Client: The target is a DUF3343 domain-containing protein from Eubacteriales: MEYLATFHTHMGAINYNRYLKKIGVRAEILPVPRKYSSNCGIAVKFCTEQDIQTIINEDMEKVFLLIDGEERLIYQNEQ

The starting antibody Fv, numbered sequentially along each chain, is: VH: EVKLVESGGGLVQPGGSLTLSCATSGFTSDYSYMYWVRQTPEKRLEWVAYINSYGSSKYYSDAVKGRFTISRDNAKNTLFLQMSRLKSEDTAVYYCARINLNMKTYWGQGTSVTVSS VL: DVVMTQTPLSLPVSLGDQASISCRSSQSVNKYFPATRLHWYLQKPGQSPKLLIYKVSKRFSGVPDRFSGSGSGTDFTLKISRVEAEDLGVYFCSQISPGGVWTFGGGTKLEIK

Predicted starting complex, target first:
């Protein structure tokens, strides 16, 4: 499963990327695509078979599932 | 209006089998996990099993591993718990619960399972 | 597994009193993440548990503002500023650990003294 997460802050994105790499999840930091509203200009793209419920955190703004060329919003932080 | 309704509970002898169902309705197509949670006669809550939104990952508590099988039919919005080799300690009210990624949790009304000679 | 310990087991109150319920986890709920997975439920007599507070302090839809949650690390508190008859029942705390394991406190019965 491939995901894109946006964050409220640059520090949130950086910390999440470090965490994913620490647990062995392939991840990269990239600019937020223009079609997504975000409080910061960077996002984290990652690929995992882990259950997404176990790796969502408070720093995330939105999480999209990337499937068959589509982006499906699966999580939006209520903050 | 969201709704979860369990069914299939009853009285069964030790070593017997029973299948519980949980019908869901009123939920949007959000990404969510489904749990079976049981409440013992002592009123303690214990998770039994959970299944991810797509049904590709299934997990079991040590107390039921190898005896119970969780499954879901997303086309019919139904969660199942197939129970076999039932023991007296499996006696409980069984709830289904739906948890979205914001940790909002919805419970059914429960179905009673009694394992007794 | 993360063990959840609730105190007190029974909390007798008069209507209108403030009530406070403690929940302690055996490990930090947010040790490896900034996310917090501590939740509170109310089970009224003859009913199933219902979500009351999620993510430590967020009130679920329809929950009155007399309910508040707080805490961090291993120590969490649910407060009711003015107990009403509809608040009576058993309160449970819970957490979901990173592996999806859902553990519950032993419950606190809020009852009239």
């Amino acid at each position: 499963m491939e995901y894109l997460a946006t964050f409220h802050t640059h520090m949130g994105a950086i910390n999440y990327n470090r965490y994913l790499k620490k647990i062995g999840v392939r991840a990269e930091i990239l600019p937020v695509p223009r079609k997504y509203s975000s409080n910061c200009g960077i996002a984290v793209k990652f690929c995992t078979e882990q259950d997404i419920q176990t790796i969502i955190n408070e720093d995330m703004e939105k999480v999209f599932l990337l499937i068959d060329g589509e982006e499906r919003l699966i999580y939006q932080n209520e903050q | 209006e969201v709704k979860l309704v369990e069914s299939g509970g009853g009285l069964v002898q030790p070593g017997g089998s029973l299948t519980l169902s949980c019908a869901t309705s009123g939920f949007t197509s959000d990404y969510s996990y489904m749990y079976w949670v049981r409440q013992t006669p002592e009123k303690r809550l214990e998770w039994v099993a959970y299944i991810n939104s797509y049904g590709s990952s299934k997990y079991y508590s040590d107390a039921v591993k190898g005896r119970f099988t969780i499954s879901r039919d997303n086309a019919k919005n139904t969660l199942f718990l197939q129970m076999s080799r039932l023991k007296s300690e499996d006696t409980a009210v069984y709830y289904c619960a739906r948890i979205n990624l914001n940790m909002k949790t919805y419970w059914g009304q429960g179905t009673s399972v009694t394992v007794s000679s | 597994d993360v063990v959840m310990t609730q105190t007190p087991l029974s909390l007798p109150v008069s209507l209108g009193d403030q009530a406070s319920i403690s929940c302690r986890s055996s490990q930090s709920v947010n040790k490896y993440f900034p996310a917090t997975r501590l939740h509170w439920y109310l089970q009224k007599p003859g009913q199933s548990p219902k979500l009351l507070i999620y993510k430590v302090s967020k009130r679920f839809s329809g929950v009155p503002d007399r309910f508040s949650g707080s805490g961090s690390g291993t120590d969490f508190t649910l407060k009711i500023s003015r107990v009403e008859a509809e608040d009576l029942g058993v309160y449970f705390c819970s957490q979901i650990s990173p592996g999806g394991v859902w553990t519950f406190g032993g419950g606190t019965k809020l009852e009239i003294k």

Consultant: The structures are computed, so every effect on binding is a prediction, not a measurement.

Client: With H: and L: marking the antibody's heavy and light chains, what do H:Leu101Asn and L:Phe33Met do?

Consultant: This candidate is predicted to bind far worse than the start. H:Leu101, in CDR-H3, nestles among the target's Ile52, Gln53, Ile56, Ile74 and Tyr75, while L:Phe33 rests on target Tyr19. No reliable pose emerges after the edits. A polar amide probably suits the leucine's greasy site poorly, though the methionine may contribute.

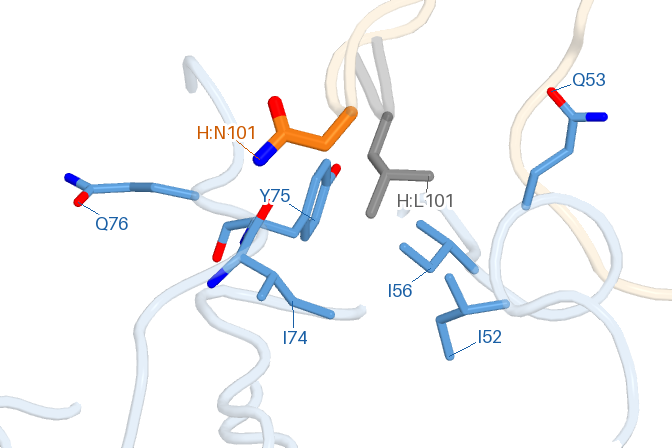
H:Leu101Asn overlaid on the earlier pose near target Ile52, Ile56 and Ile74, with the old side chain gray, the new orange and target residues blue. Each close-up shows one of several predicted models, with close polar atoms joined by dashes; a bond that most other predictions lack is treated as absent in the text.

Client: What about H:Asn102Ser with L:Phe33Ile?

Consultant: They are predicted to impair binding. H:Asn102 lies against target Tyr75 and Glu78 and hydrogen-bonds to the Gln76 backbone; the shorter serine only grazes Tyr75 and Gln76. In CDR-L1, isoleucine meets target Thr54 instead of Tyr19, and L:Arg37 loses its hydrogen bond to the Thr54 backbone.

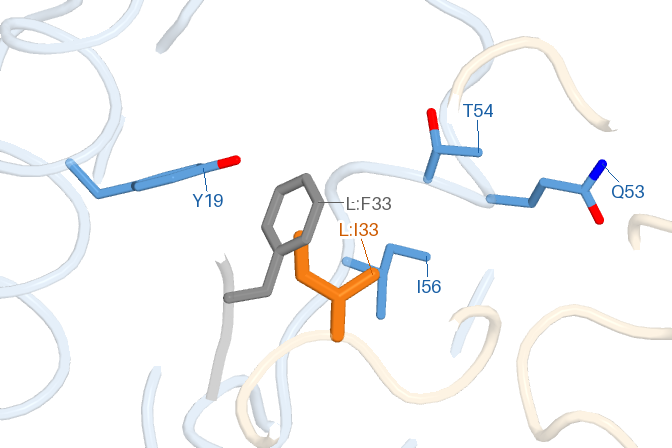
L:Phe33Ile near target Tyr19 and Thr54, with the old binder overlaid on the new pose.

Client: And H:Tyr59Trp with H:Leu101Gly?

Consultant: That pair is predicted to be strongly deleterious. Glycine removes the side chain that fills the target's hydrophobic patch, and tryptophan lacks the hydroxyl that H:Tyr59, in CDR-H2, offers target Asp51. The new contacts are too uncertain to describe.

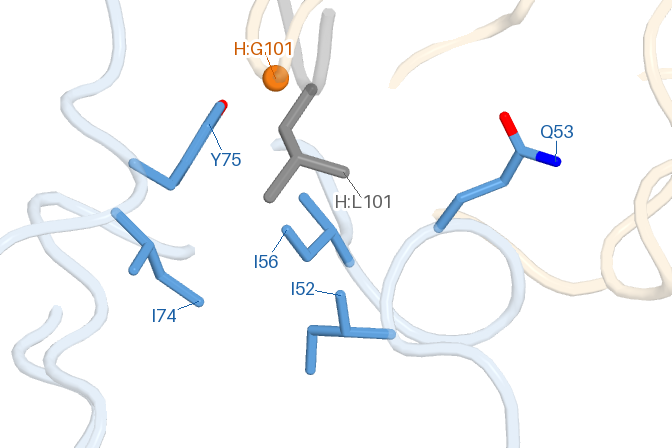
H:Leu101Gly on the earlier pose, beside target Ile56, Ile74 and Tyr75.

Client: How do H:Asn52Asp, H:Tyr59Arg and H:Leu101Ser fare?

Consultant: Binding is predicted to be far worse, with no dependable pose. H:Asn52 has no stable target contact to lose. Arginine could in principle pair with target Asp51 in place of the tyrosine, but a small, polar serine seems a poor substitute for leucine among the target's isoleucines.

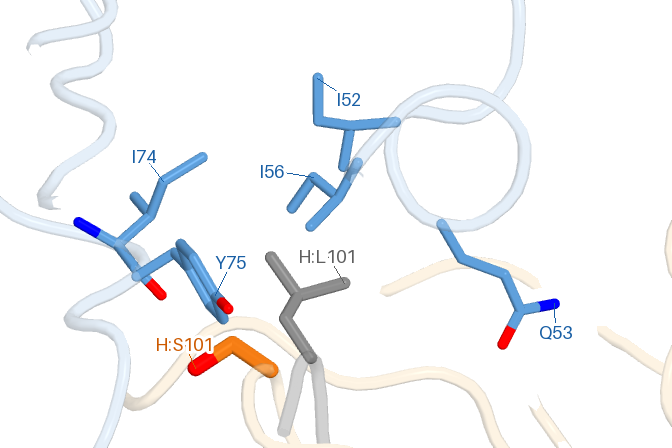
H:Leu101Ser on the earlier pose, beside target Ile52, Ile56 and Ile74.

Client: What happens with H:Tyr33Leu and H:Met103Ile?

Consultant: They are predicted to impair binding severely. H:Tyr33, in CDR-H1, leans on target Asp51 and Gln53 and hydrogen-bonds to the Ile52 backbone, whereas H:Met103 only brushes Gln53. The new arrangement is unresolved, but leucine's side chain cannot supply that bond.

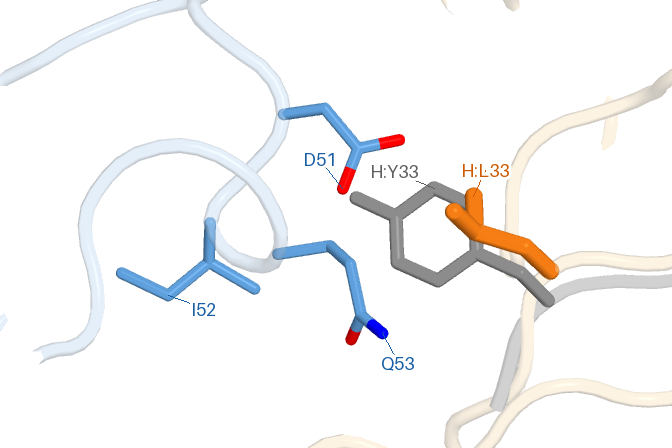
H:Tyr33Leu beside target Asp51, Ile52 and Gln53.

Client: Suppose H:Tyr33Leu comes with L:Lys55Phe instead?

Consultant: This too is predicted to bind far worse, and it cannot be placed reliably. L:Lys55, in CDR-L2, only skims target Tyr75. Since both candidates replace H:Tyr33, I suspect the loss of its ring and hydroxyl, although neither isolates that edit.

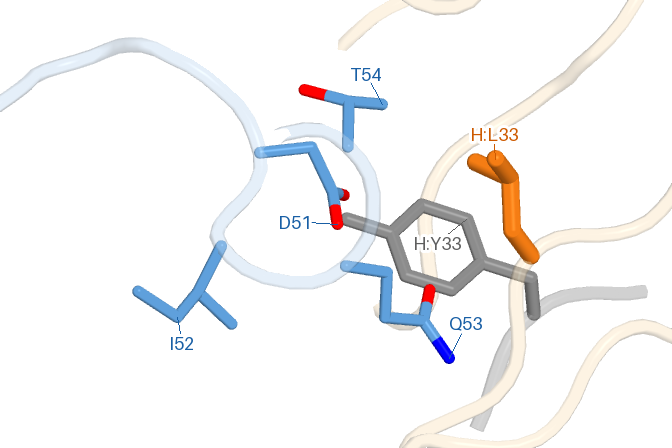
H:Tyr33Leu with target residues Asp51 through Thr54.

Client: What of H:Tyr33Pro, H:Tyr50Val and H:Asn102Val?

Consultant: Together they are predicted to be highly deleterious. The original side chains hydrogen-bond to the target's Ile52 backbone, Asp51 and Gln76 backbone, respectively. None of the new side chains can do that, which may be why no convincing complex appears.

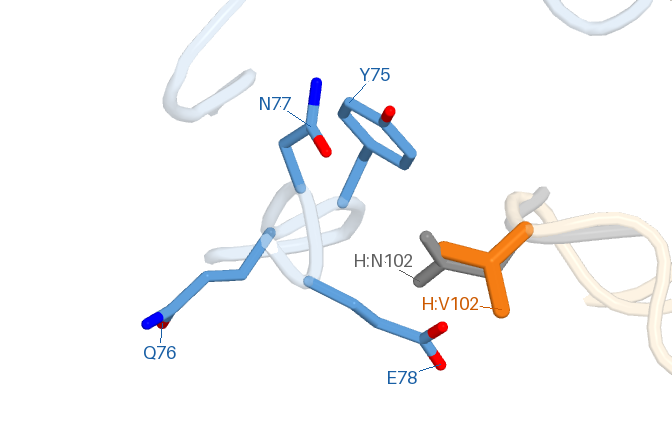
H:Asn102Val on the earlier pose, near target Tyr75, Gln76 and Glu78.

Client: How about H:Tyr54Asp, L:Tyr32Lys and L:Thr36His?

Consultant: These are predicted to improve binding, and the candidate replaces the start as the running best. Where L:Tyr32 grazes target Tyr19, lysine forms a salt bridge with Asp59 and a backbone-to-backbone hydrogen bond with Glu58. L:Arg37 trades its bond to target Thr54 for a salt bridge with Glu58, while L:Phe33 and L:Pro34 settle against target Ile55 and Glu58.

H:Asp54 gives up the tyrosine's contact with target Leu65 and only brushes Met1, and L:His36 shifts a faint contact from target Glu58 to Thr54. Matching CDR-L1 to the target's acidic loop plausibly helps, but the edits share the credit.

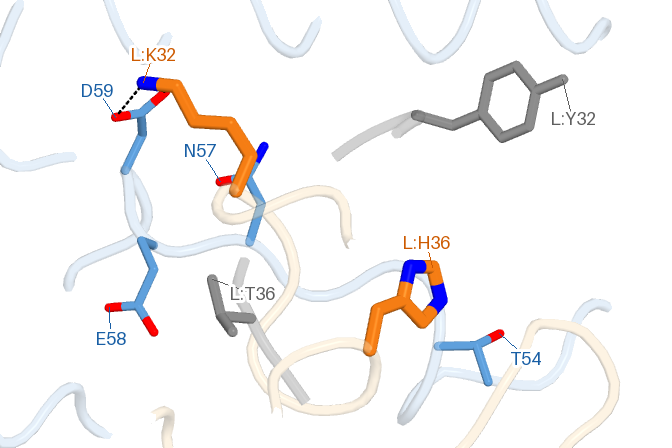
L:Tyr32Lys and L:Thr36His near target Thr54, Glu58 and Asp59, with the old binder overlaid on the new pose.

Client: From there, what do H:Tyr33Phe, H:Tyr50Phe and L:Arg37Glu do?

Consultant: The candidate is predicted to bind worse. Without their hydroxyls, both rings lose their hydrogen bonds to target Asp51, though H:Phe33 still lies against Ile52 and Gln53. Reversing the charge of L:Arg37 removes its bridge to target Glu58. A new bond from L:His36 to the target's Thr54 backbone apparently cannot compensate.

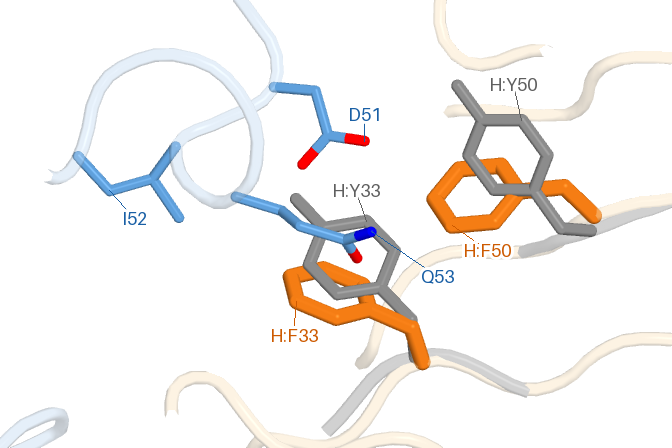
H:Tyr33Phe and H:Tyr50Phe beside target Asp51, Ile52 and Gln53.

Client: And H:Leu101Ile with L:Arg37Ile?

Consultant: They are predicted to impair binding greatly, leaving no trustworthy pose. Isoleucine branches closer to the backbone than leucine, so it may fit poorly against target Ile56, Ile74 and Tyr75. The arginine that pairs with target Glu58 also goes, so the cause is uncertain.

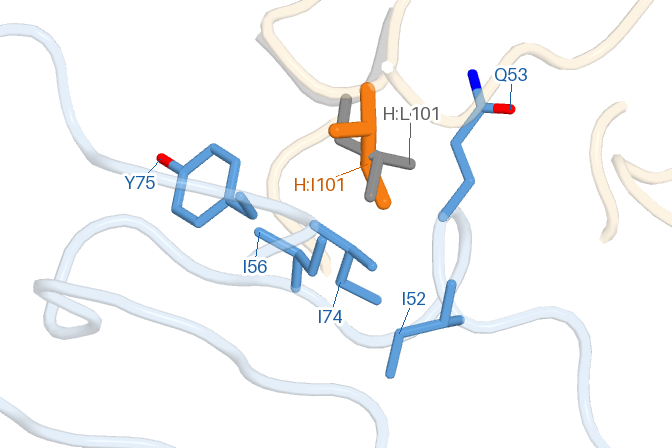
H:Leu101Ile among target Ile56, Ile74 and Tyr75.

Client: What about H:Tyr33Arg and H:Tyr50Ile?

Consultant: The pair is predicted to be neutral, so the running best stays. Arginine replaces the tyrosine's hydrogen bond to target Asp51 with a salt bridge and still lies along Gln53. H:Ile50 loses touch with the target, and H:Tyr35 loses its bond to Gln53. However, H:Asn100 gains a backbone hydrogen bond to that glutamine and H:Leu101 reaches target Ile52, so gains and losses seem to balance.

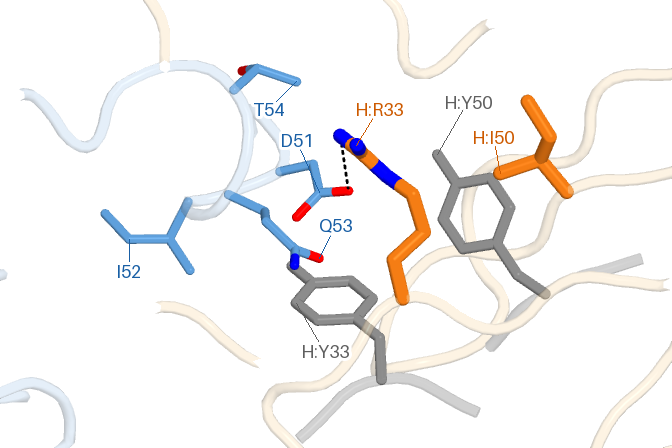
H:Tyr33Arg and H:Tyr50Ile near target Asp51 and Gln53.

Client: How do H:Asp30Tyr, H:Asn102Leu and L:Lys32Arg compare?

Consultant: They are predicted to bind much worse, with the pose undetermined. H:Asp30 has no lasting target contact. Leucine lacks the amide that H:Asn102 offers the target's Gln76 backbone, and arginine, though still positive, may not reproduce the lysine's fit at target Glu58 and Asp59.

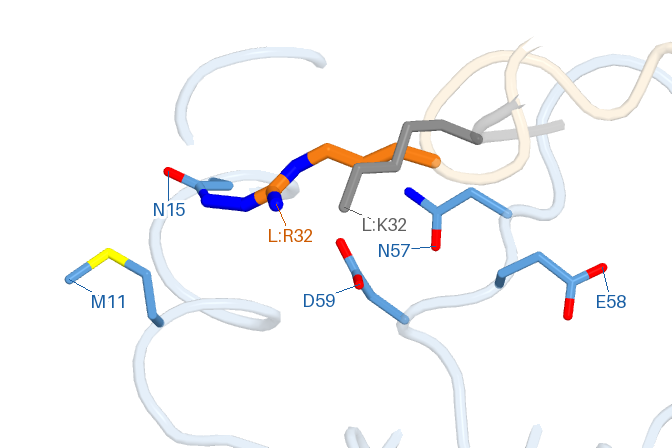
L:Lys32Arg near target Asn57, Glu58 and Asp59.

Client: What follows from H:Tyr35His, H:Leu101Val and L:Lys55Tyr?

Consultant: A strongly deleterious effect is predicted, without a credible pose. In the running best, H:Tyr35 hydrogen-bonds to target Gln53 and L:Lys55 pairs with Glu58. Histidine has less reach, tyrosine has no charge, and valine may underfill the leucine's site; any of these could matter.

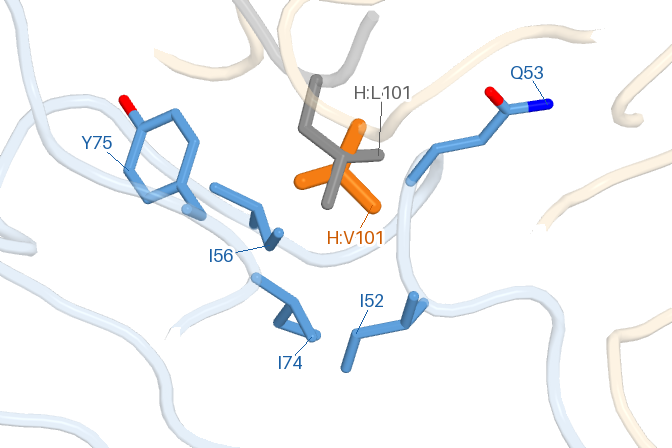
H:Leu101Val among target Ile52, Ile56 and Ile74.

Client: And H:Tyr33His with H:Asn102Tyr?

Consultant: This candidate is predicted to bind far worse. Histidine may not reach target Asp51 as tyrosine does, and a bulky ring may not fit where asparagine meets the target's Gln76 backbone. With no clear pose, both remain inferences.

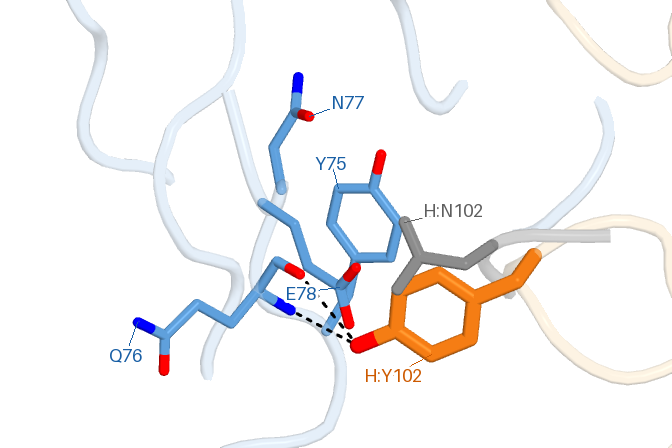
H:Asn102Tyr beside target Tyr75, Gln76 and Glu78.

Client: What about H:Tyr31Thr, H:Asn102Arg and H:Lys104Arg?

Consultant: They are predicted to impair binding sharply, and the new contacts are unclear. The edits remove a ring lying on target Ile52 and Ile74, the amide bonded to Gln76, and the lysine paired with Glu78. Adding positive charge near that glutamate is apparently not enough.

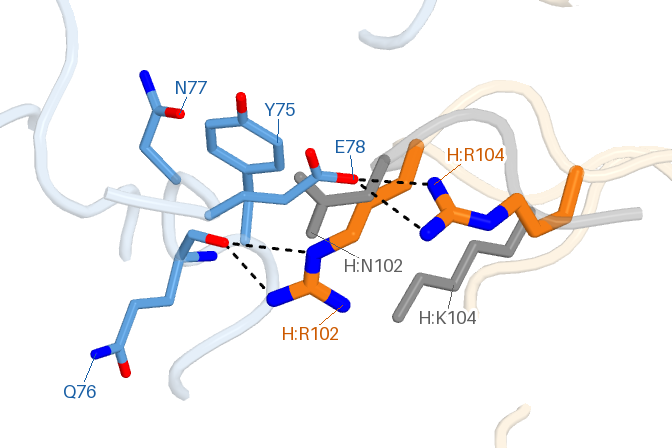
H:Asn102Arg and H:Lys104Arg near target Gln76 and Glu78.

Client: How do L:Lys55Trp and L:Gly100Leu fare?

Consultant: They are predicted to be deleterious. Tryptophan rests on target Asn57 and Glu58 but forfeits the salt bridge. In CDR-L3, leucine presses on target Thr54, which glycine only skims. Although CDR-L1 gains contacts, H:Tyr33 stops resting on target Asp51, and the hydrogen bonds from H:Tyr35 to Gln53 and L:Lys32 to Glu58 disappear. Extra bulk seems to displace useful polar pairings.

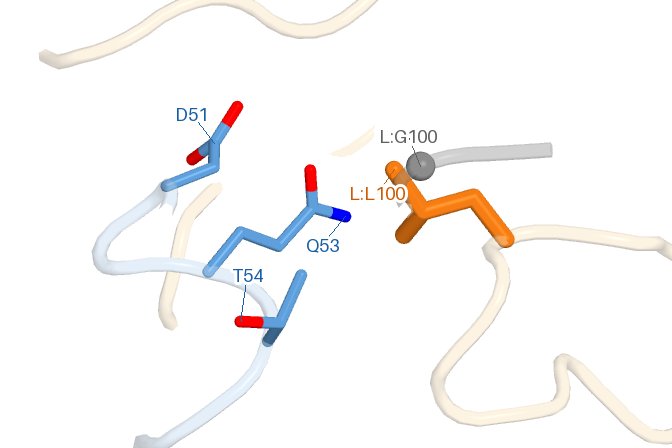
L:Gly100Leu near target Asp51, Gln53 and Thr54.

Client: What do L:Arg37Leu and L:Ser97Asp do?

Consultant: They are predicted to be beneficial, and both join the running best. Leucine loses the bridge to target Glu58 and makes no stable target contact. Aspartate, like serine, only brushes target Thr54, but neighboring L:Pro98 gains a backbone hydrogen bond to it. CDR-L3 may sit more favorably, though the contacts explain little.

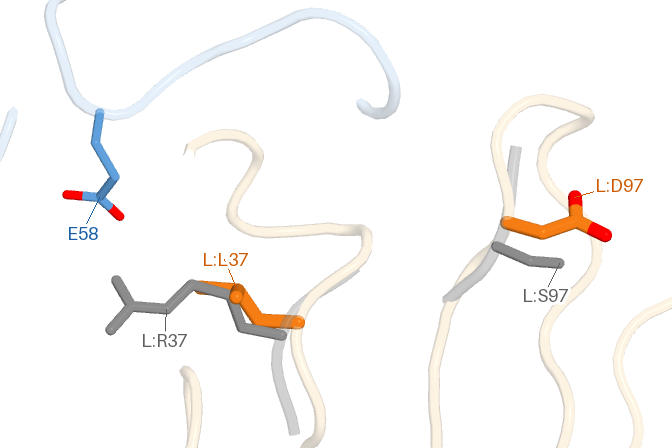
L:Arg37Leu and L:Ser97Asp with target Glu58.

Client: And H:Met34Glu with L:Val101Arg?

Consultant: This candidate is predicted to bind better, and both edits are kept. Neither position steadily touches the target, before or after. Elsewhere, H:Ser29 gains a backbone hydrogen bond to target Arg72 and L:His36 settles against Thr54, while the L:Pro98 bond disappears. The effect is presumably indirect.

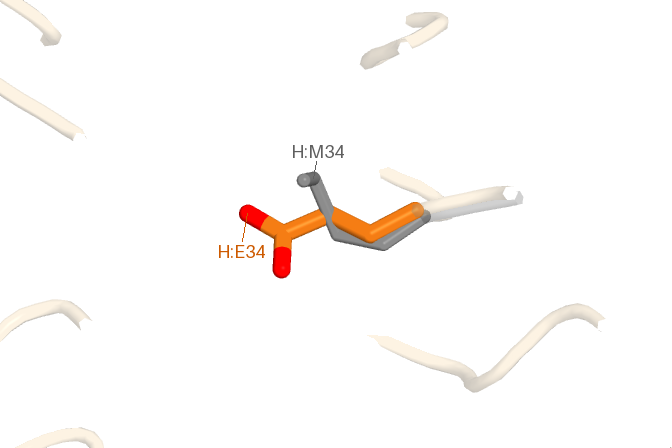
H:Met34Glu, with no target residue close enough to draw.

Client: Which design is best overall?

Consultant: It carries H:Met34Glu, H:Tyr54Asp, L:Tyr32Lys, L:Thr36His, L:Arg37Leu, L:Ser97Asp and L:Val101Arg. It is predicted to bind far better than the start, with moderate confidence in the modeled interface. Its sequence is: VH: EVKLVESGGGLVQPGGSLTLSCATSGFTSDYSYEYWVRQTPEKRLEWVAYINSDGSSKYYSDAVKGRFTISRDNAKNTLFLQMSRLKSEDTAVYYCARINLNMKTYWGQGTSVTVSS VL: DVVMTQTPLSLPVSLGDQASISCRSSQSVNKKFPAHLLHWYLQKPGQSPKLLIYKVSKRFSGVPDRFSGSGSGTDFTLKISRVEAEDLGVYFCSQIDPGGRWTFGGGTKLEIK

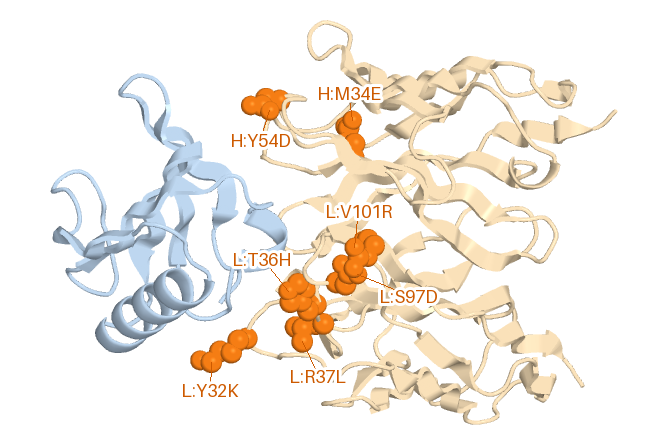
The whole final complex, with the target pale blue, the binder pale orange and side chains that differ from the start as orange spheres.

Client: So what does this target want from a binder?

Consultant: Edits always come in combinations here, so lessons about single positions are inferences. The predictions favor H:Leu101 in the target's hydrophobic patch of Ile52, Ile56, Ile74 and Tyr75, with the H:Tyr31 ring alongside and the compact H:Asn102 amide at the Gln76 backbone. They favor polar partners for target Asp51 and Gln53, supplied by H:Tyr33, H:Tyr35 and H:Tyr50, although H:Tyr33Arg with H:Tyr50Ile is tolerated. They also favor lysines at acidic sites: L:Lys32 at target Asp59, and H:Lys104 and L:Lys55 at Glu78. The L:Arg37 salt bridge appears dispensable.

The predictions argue against shrinking H:Leu101, making it polar or changing its branching. They likewise discourage replacing H:Asn102, making H:Tyr33 nonpolar, and adding bulk at the expense of hydrogen bonds.